Mutating a minibinder against a Sphingomonas BLUF domain-containing protein

The target is a BLUF domain-containing protein from Sphingomonas: MIRFDGVVMSLMSLLYISSSTMTVEDAPYEVARIAAASRAHNPTVDITGALLFTGTHFAQILEGEEEAVDALLAKLHADPRHRDLQVVQRGPIAMRRCAGWNMAYSGSSTGVASYVMRVLDAADDEARAKAAKALANLMVEFVG

The starting binder is: MSKAEKKLEELKEELKKEGYKNISEVIPYKIKGSNVAILKLYKDGEEEDIFYKIIYDAETDTVTTKLIKIKL

Here is the predicted structure of the unmutated complex.
């Protein structure tokens, strides 16, 4: 938490997973459009992060001021290209892990998809937290 | 075969000589625009997942690589 002139300024990080509603045929074009829109919009609100698409699921890291991240999250909840958005990790951070906003991955590799599925299939909160950390680390490393 | 594809194949052969097995592509190499590939690597006795990120700049004919290990 950083203070400036009595105002609390907090940088936060959020990781969510969602289910794609897109067909296999439409997905490449829609993902490219999502990425282009995000690259255009997210810098204007000082949001950094990474987006991952596995063919069936999205995962996204968002880093920024809490109010800006929550505003974008509300828009993401309304986006019909996915459903069942689950925030799997959220909390304050001292510094950003992502330099900007970029696609981490778009494809159908089972080796990548398993990172998302381990979070969704976790037996308890401890297992879910470990899986979410591994997924976030993968995404940060892929964009970095 | 493009220069980018030839560079990728050369790197794959070098990785095999270093003992990496079952090399598979995670993000395919693009010829124009984004010249990025990520390979999933395997090595006997390694418990962490291993990825190898390759960036090829066609203008300078240079390759940048990064080895990525993820603890599960």
């Amino acid at each position: 938490m950083i203070r400036f002139d009595g105002v609390v300024m907090s940088l936060m990080s959020l990781l969510y997973i969602s289910s794609s509603t897109m067909t296999v045929e439409d997905a490449p074009y829609e993902v490219a459009r999502i990425a282009a829109a995000s690259r255009a919009h997210n810098p204007t609100v000082d949001i950094t992060g990474a987006l991952l698409f596995t063919g069936t699921h999205f995962a996204q890291i968002l880093e920024g001021e809490e109010e800006a991240v929550d505003a974008l999250l509300a828009k993401l909840h309304a986006d019909p290209r996915h459903r069942d958005l689950q925030v799997v990790q959220r909390g304050p951070i001292a510094m950003r892990r992502c330099a900007g906003w970029n696609m981490a991955y778009s494809g159908s590799s089972t080796g990548v998809a398993s990172y998302v599925m381990r979070v969704l299939d976790a037996a308890d909160d401890e297992a879910r937290a470990k899986a979410a950390k591994a997924l976030a680390n993968l995404m940060v490393e892929f964009v970095g | 075969m493009s220069k980018a594809e030839k560079k990728l194949e050369e790197l794959k052969e070098e990785l095999k000589k270093e003992g990496y097995k079952n090399i598979s592509e995670v993000i395919p190499y693009k010829i124009k625009g984004s010249n990025v590939a990520i390979l999933k690597l395997y090595k006997d006795g390694e418990e962490e997942d291993i990825f190898y990120k390759i960036i090829y700049d066609a203008e300078t004919d240079t390759v940048t690589t990064k080895l990525i290990k993820i603890k599960l």

All structures and binding effects here are predicted; none is measured.

Each trial mutates the parent, the best binder so far, beginning with the starting design. Its Phe51 rests on target Tyr115, Leu138 and Phe142, and its Ile70 on target Tyr115, Ala134, Asn137, Leu138 and Glu141. Can you tell whether Phe51 to Ala with Ile70 to Thr damages the interface?

Result: Yes, predicted binding suffers greatly. Ala51 has no lasting contact, Thr70 keeps only Asn137, and the binder shifts. The smaller side chains probably leave this hydrophobic patch uncovered.

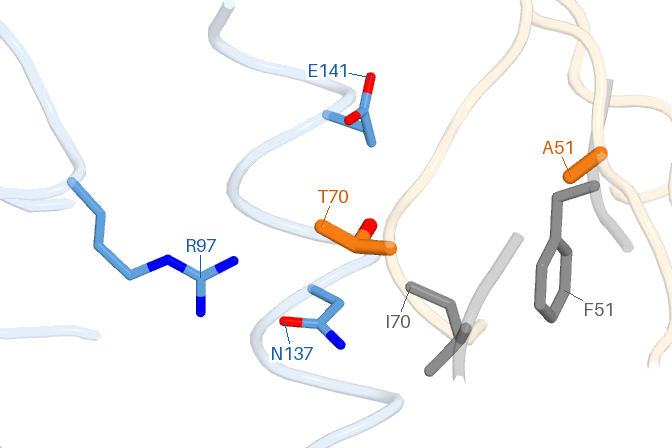
Ile70 to Thr and Phe51 to Ala near target Asn137 and Glu141, with the parent overlaid on the new pose, old side chains gray, new ones orange and target residues blue. Throughout, dashed lines are the polar contacts of just the one model drawn; the text counts only contacts that most of the models share.

Binder Lys53 hydrogen-bonds to the target backbone at Phe142 and Gly144, while Lys71 grazes target Ala134. Does Lys53 to Glu with Lys71 to Glu gain or lose affinity?

Result: It loses much of its predicted affinity, and the binder cannot be placed reliably. Glutamate cannot donate hydrogen bonds as lysine does, and the target's nearby C-terminus may repel it.

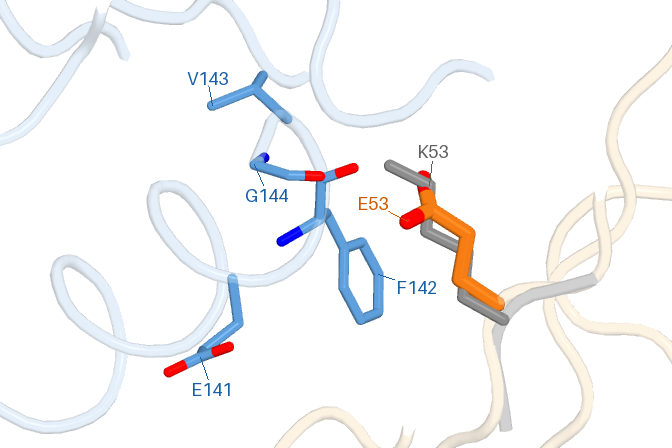
Lys53 to Glu, overlaid on the parent's pose, near target Phe142 and Gly144.

Binder Val26 lies against target Tyr105. Does Val26 to Ala, with the backbone-bonding Lys53 to Leu, hurt or help?

Result: It hurts predicted binding. Ala26 still meets Tyr105, and Leu53 leans on target Phe142, but that packing apparently does not replace the hydrogen bonds.

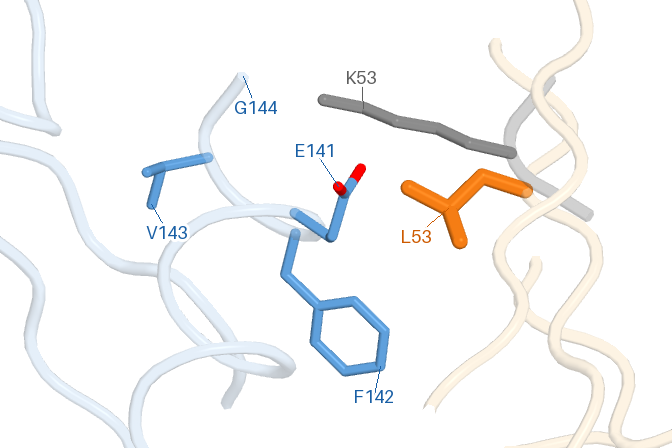
Lys53 to Leu beside target Glu141 through Gly144.

Binder Ile27 also touches target Tyr105, and Ile70 sits among the target's helices. Would Ile27 to Glu with Ile70 to Tyr damage the interface?

Result: Yes, binding likely suffers badly, and no dependable pose emerges. Tyrosine may be too bulky here, though the new charge could also contribute.

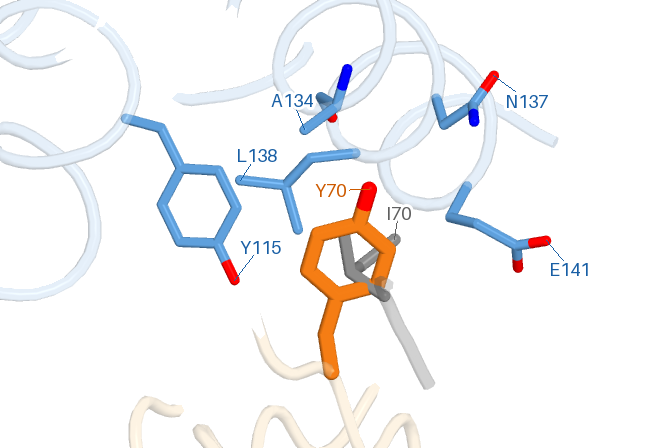
Ile70 to Tyr with target Tyr115, Ala134, Asn137, Leu138 and Glu141.

Binder Asp49 hydrogen-bonds to target Tyr115, and Leu72 contacts target Tyr115 and Arg118. Is affinity gained or lost with Asp49 to Asn and Leu72 to His?

Result: Predicted affinity falls steeply. The binder's position becomes uncertain, so we can only suspect that Tyr115 prefers its charged acceptor, its aliphatic neighbor, or both.

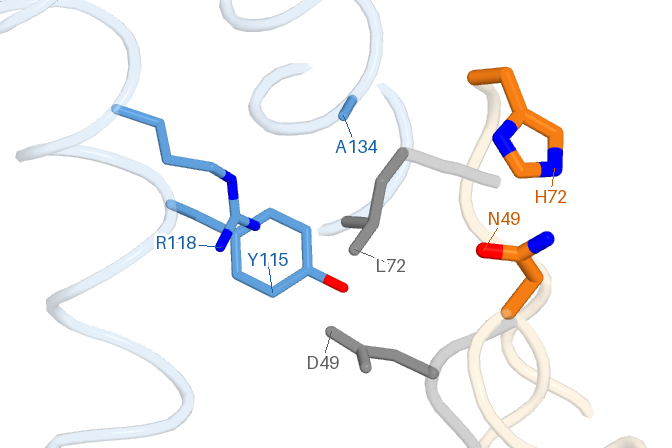
Leu72 to His and Asp49 to Asn, overlaid on the parent's pose, near target Tyr115 and Arg118.

Leu8, in the binder's helix, has no stable target contact, while Ile27, on its first strand, meets target Tyr105. Do Leu8 to Ala and Ile27 to Ala hurt or help?

Result: They help predicted binding, and both enter the parent. Ala8 makes no stable contact, and Ala27 only brushes target Ser106 and Gly107. Binder Ile23, however, now meets target Tyr105 and Ser109, its backbone hydrogen-bonding to Tyr105. Less bulk may let the strand settle, though neither mutation is tested alone.

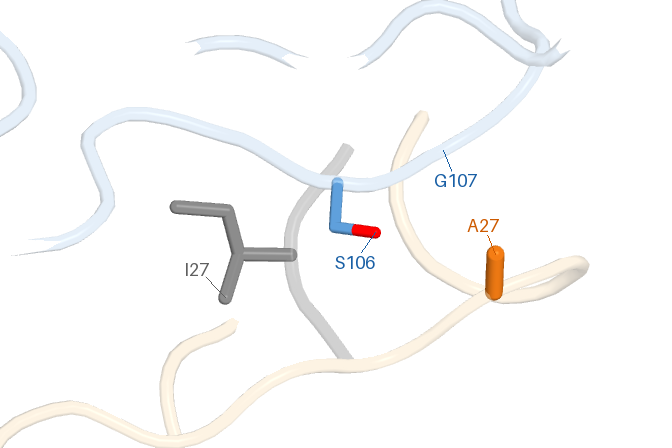
Ile27 to Ala near target Ser106 and Gly107, with the old binder overlaid on the new pose.

On the same strand, Ser24 has no regular partner, and Ile31 skims target Asn102, Met103 and Phe142. Can you tell whether Ser24 to Glu with Ile31 to Leu does damage?

Result: Yes, binding likely suffers. Glu24 hydrogen-bonds to target Ser109, but binder Leu31 and Ile23 disengage, which may outweigh the new bond.

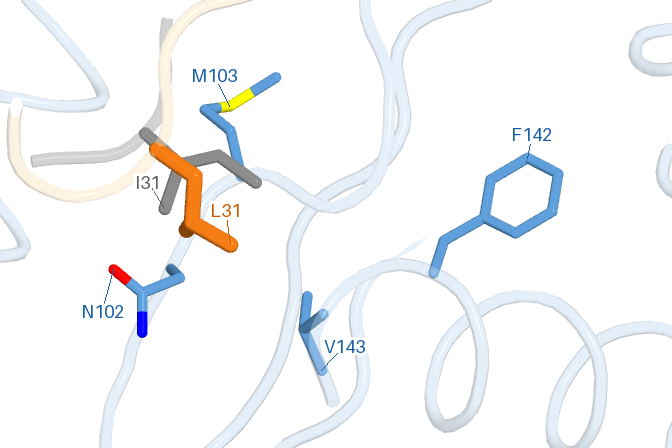
Ile31 to Leu with target Asn102, Met103, Phe142 and Val143.

Ser34, on the binder's second strand, makes no lasting contact. Does Ser34 to Lys, with the lightly touching Ile31 to Leu, gain or lose affinity?

Result: It loses predicted affinity. Leu31 reaches target Asn102 and Val143, Lys34 stays free, and binder Ile23 lets go. Binder Val26 and Lys40 gain contacts too, so the tally offers no clear explanation.

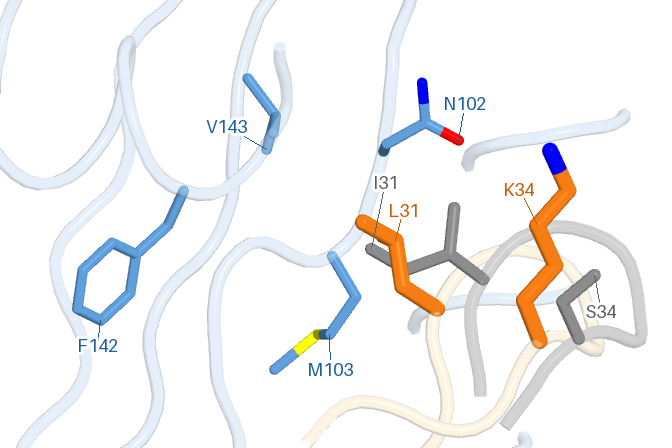
Ile31 to Leu and Ser34 to Lys, with target Asn102 and Val143.

Binder Tyr29 lies along target Ala104, Tyr105 and Ser106, hydrogen-bonding to the Ala104 backbone, while Lys32 grazes target Asn102. Do Tyr29 to Asp and Lys32 to Gln hurt or help?

Result: They hurt modelled binding. Asp29 keeps only Ser106, and binder Gln32 and Ile23 lose touch. Aspartate is probably too short to cover the target's strand as the ring does.

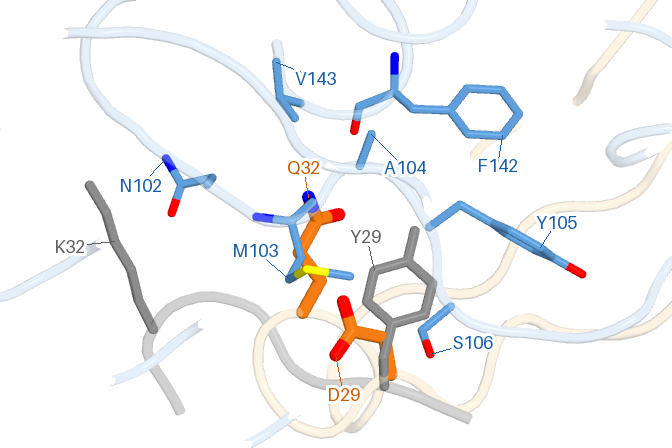
Tyr29 to Asp and Lys32 to Gln along target Asn102 through Ser106.

Ile54, on the binder's third strand, has no persistent target contact, and Ile31 only faint ones. Would Ile31 to Leu with Ile54 to Val harm the interface?

Result: Yes, predicted binding suffers severely. Leu31 again meets target Asn102 and Val143, and binder Ile23 detaches. These contacts do not explain so large a drop; Ile54 may support the binder's fold.

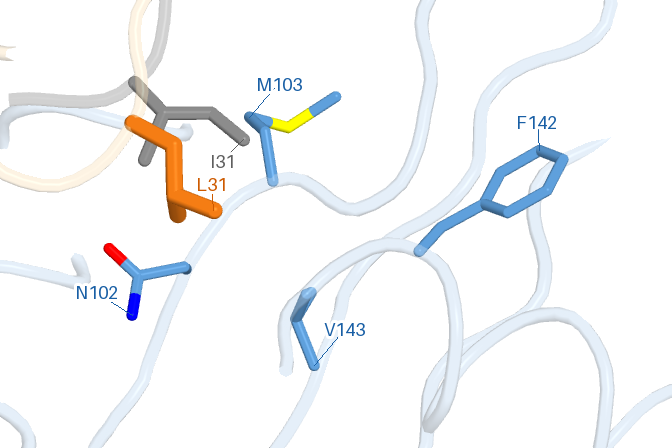
Ile31 to Leu near target Asn102 and Val143.

Binder Tyr29 covers the target's strand, and Lys40 just reaches target Gly111. Does affinity rise or fall with Tyr29 to Met and Lys40 to Leu?

Result: Computed affinity falls sharply. The binder shifts, Met29 holds nothing steadily, and Leu40 meets target Phe142 as binder Ile38 leaves it. Losing the ring may remove an anchor.

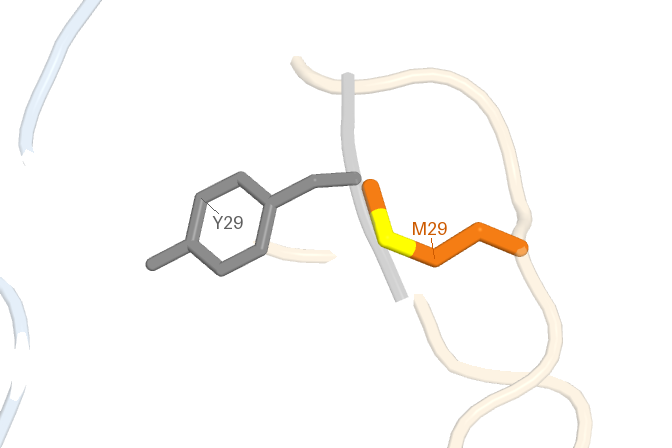
Tyr29 to Met, with the parent overlaid on the new pose.

Binder Tyr29 bonds to the target backbone, and the terminal Leu72 rests on target Tyr115. Do Tyr29 to Phe and Leu72 to Ala hurt or help?

Result: They hurt predicted binding greatly. Phe29 still contacts target Ala104 and Tyr105 but lacks the hydrogen bond, Ala72 only brushes the target, and binder Ile23 comes away. Either the missing hydroxyl or the missing leucine could be responsible.

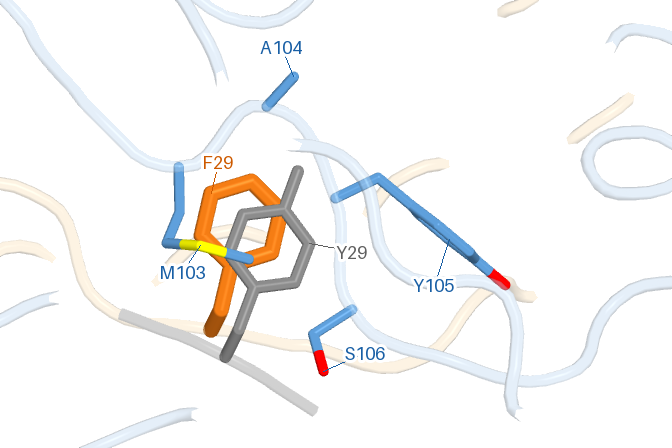
Tyr29 to Phe beside target Ala104, Tyr105 and Ser106.

On the binder's fourth strand, Ile68 touches target Glu141 and Phe142, and Ile70 fills the patch around target Leu138. Would Ile68 to Ala with Ile70 to Tyr damage the interface?

Result: Yes, binding likely suffers heavily. The binder docks differently, with Ala68 hardly reaching Glu141. Tyr70 hydrogen-bonds to Glu141 and contacts target Asn137 and Val140, but leaves Tyr115 and Leu138, suggesting that the ring does not fit isoleucine's place.

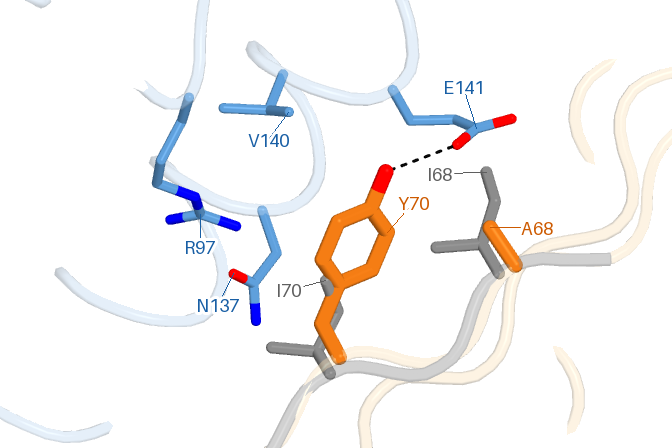
Ile70 to Tyr and Ile68 to Ala near target Asn137, Val140 and Glu141, with the parent overlaid on the new pose.

Leu67, also on the fourth strand, has no stable target contact. Does Leu67 to Lys, with the glancing Ile31 to Leu, gain or lose affinity?

Result: It loses predicted affinity. Neither new residue engages, binder Ile23 leaves target Tyr105, and binder Lys66 loses its bond to the target's Glu141 backbone. The effect seems indirect.

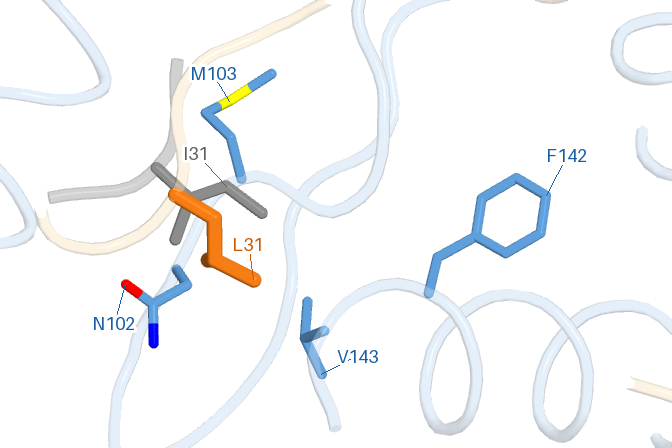
Ile31 to Leu with target Asn102, Met103 and Phe142.

Besides that backbone bond, the parent's Lys66 forms a salt bridge with target Glu141, while Lys32 skims target Asn102. Do Lys32 to Asn and Lys66 to Leu hurt or help?

Result: They hurt modelled binding badly. Asn32 grazes target Arg39, Leu66 finds no partner, and binder Ile23 detaches. The lost charge pair is a plausible cause.

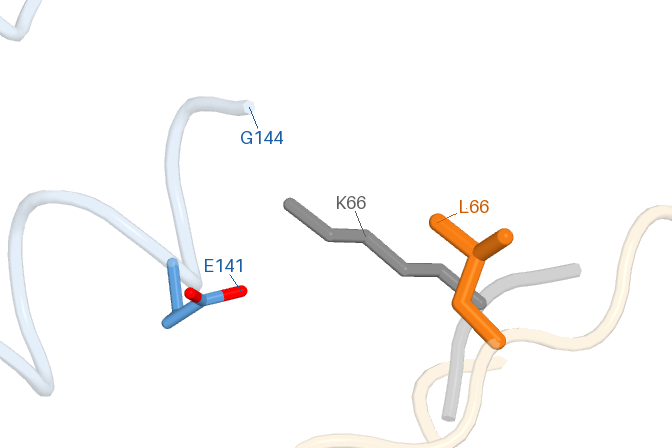
Lys66 to Leu near target Glu141 and Gly144.

Pro28, on the binder's first strand, makes no lasting contact, and Ile31 still only skims the target. Can you tell whether Pro28 to Lys with Ile31 to Leu damages the interface?

Result: No, it likely benefits binding, and both mutations join the parent. Lys28 forms a backbone-to-backbone hydrogen bond with target Tyr105, and Leu31 meets target Asn102 and Val143. Binder Ile23 lets go, but Val26 settles on target Ser109 and Val112, and Ala27 on target Ser106. Proline lacks a backbone NH, so replacing it may permit strand pairing, although neither mutation's share is isolated.

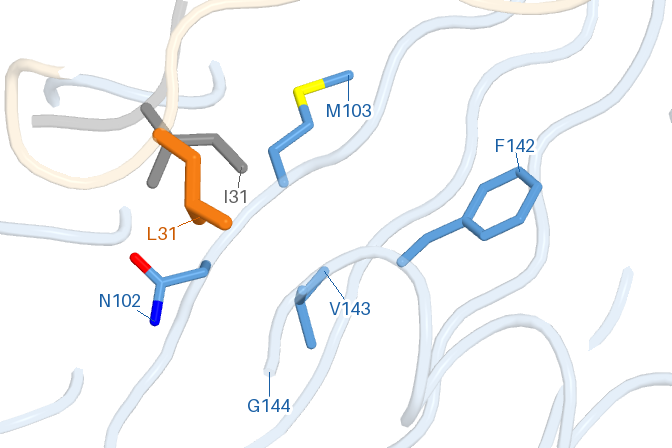
Ile31 to Leu with target Asn102, Phe142, Val143 and Gly144.

Binder Val26 now lies on target Ser109 and Val112, and Leu72 remains on target Tyr115. Is affinity gained or lost with Val26 to His and Leu72 to Met?

Result: Much predicted affinity is lost. His26 hydrogen-bonds to target Tyr105 and Ser109, and Met72 adds target Arg118 and Ala134. Yet binder Lys28 loses its backbone bond and Tyr29 leaves target Phe142, so the strand's alignment may matter more than extra contacts.

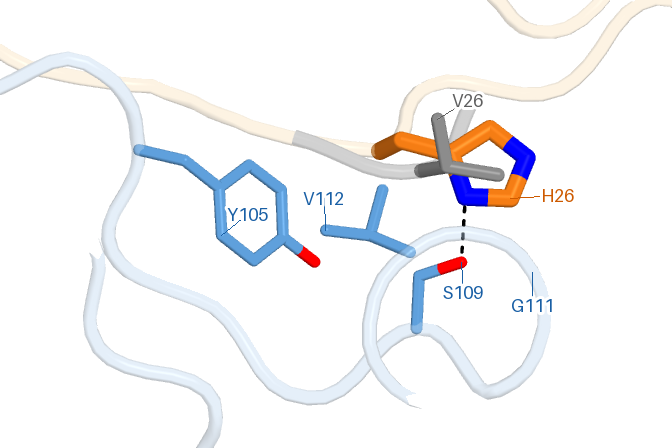
Val26 to His near target Tyr105, Ser109 and Val112.

The best design carries Leu8 to Ala, Ile27 to Ala, Pro28 to Lys and Ile31 to Leu, and is predicted to bind far better than the start: MSKAEKKAEELKEELKKEGYKNISEVAKYKLKGSNVAILKLYKDGEEEDIFYKIIYDAETDTVTTKLIKIKL

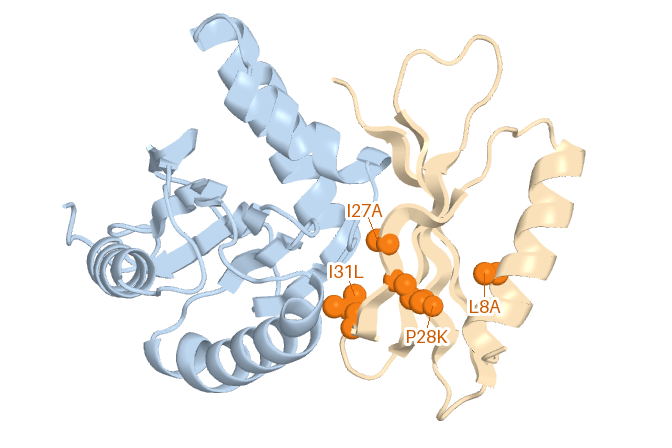
The final complex, with the target pale blue, the binder pale orange and the mutated side chains as orange spheres.

What does this target want? Because the mutations come in pairs, each preference is an inference. Against the target's helical patch of Tyr115, Leu138 and Phe142, the predictions favor well-fitted hydrophobic binder residues: aromatic Phe51 and aliphatic Ile38, Ile70 and Leu72, with Ile68 alongside. Around them, they favor binder Asp49 bonding to target Tyr115, Lys53 to the target's C-terminal backbone, and Lys66 pairing with target Glu141.

Along target Asn102 through Tyr105, they favor a binder strand with small Ala27, a free backbone NH at 28 and tyrosine at 29; Leu31 appears in an improvement only alongside Lys28. They disfavor shrinking the hydrophobic anchors, putting rings at binder positions 26 or 70, replacing Tyr29, and removing the positive charge at 53 or 66.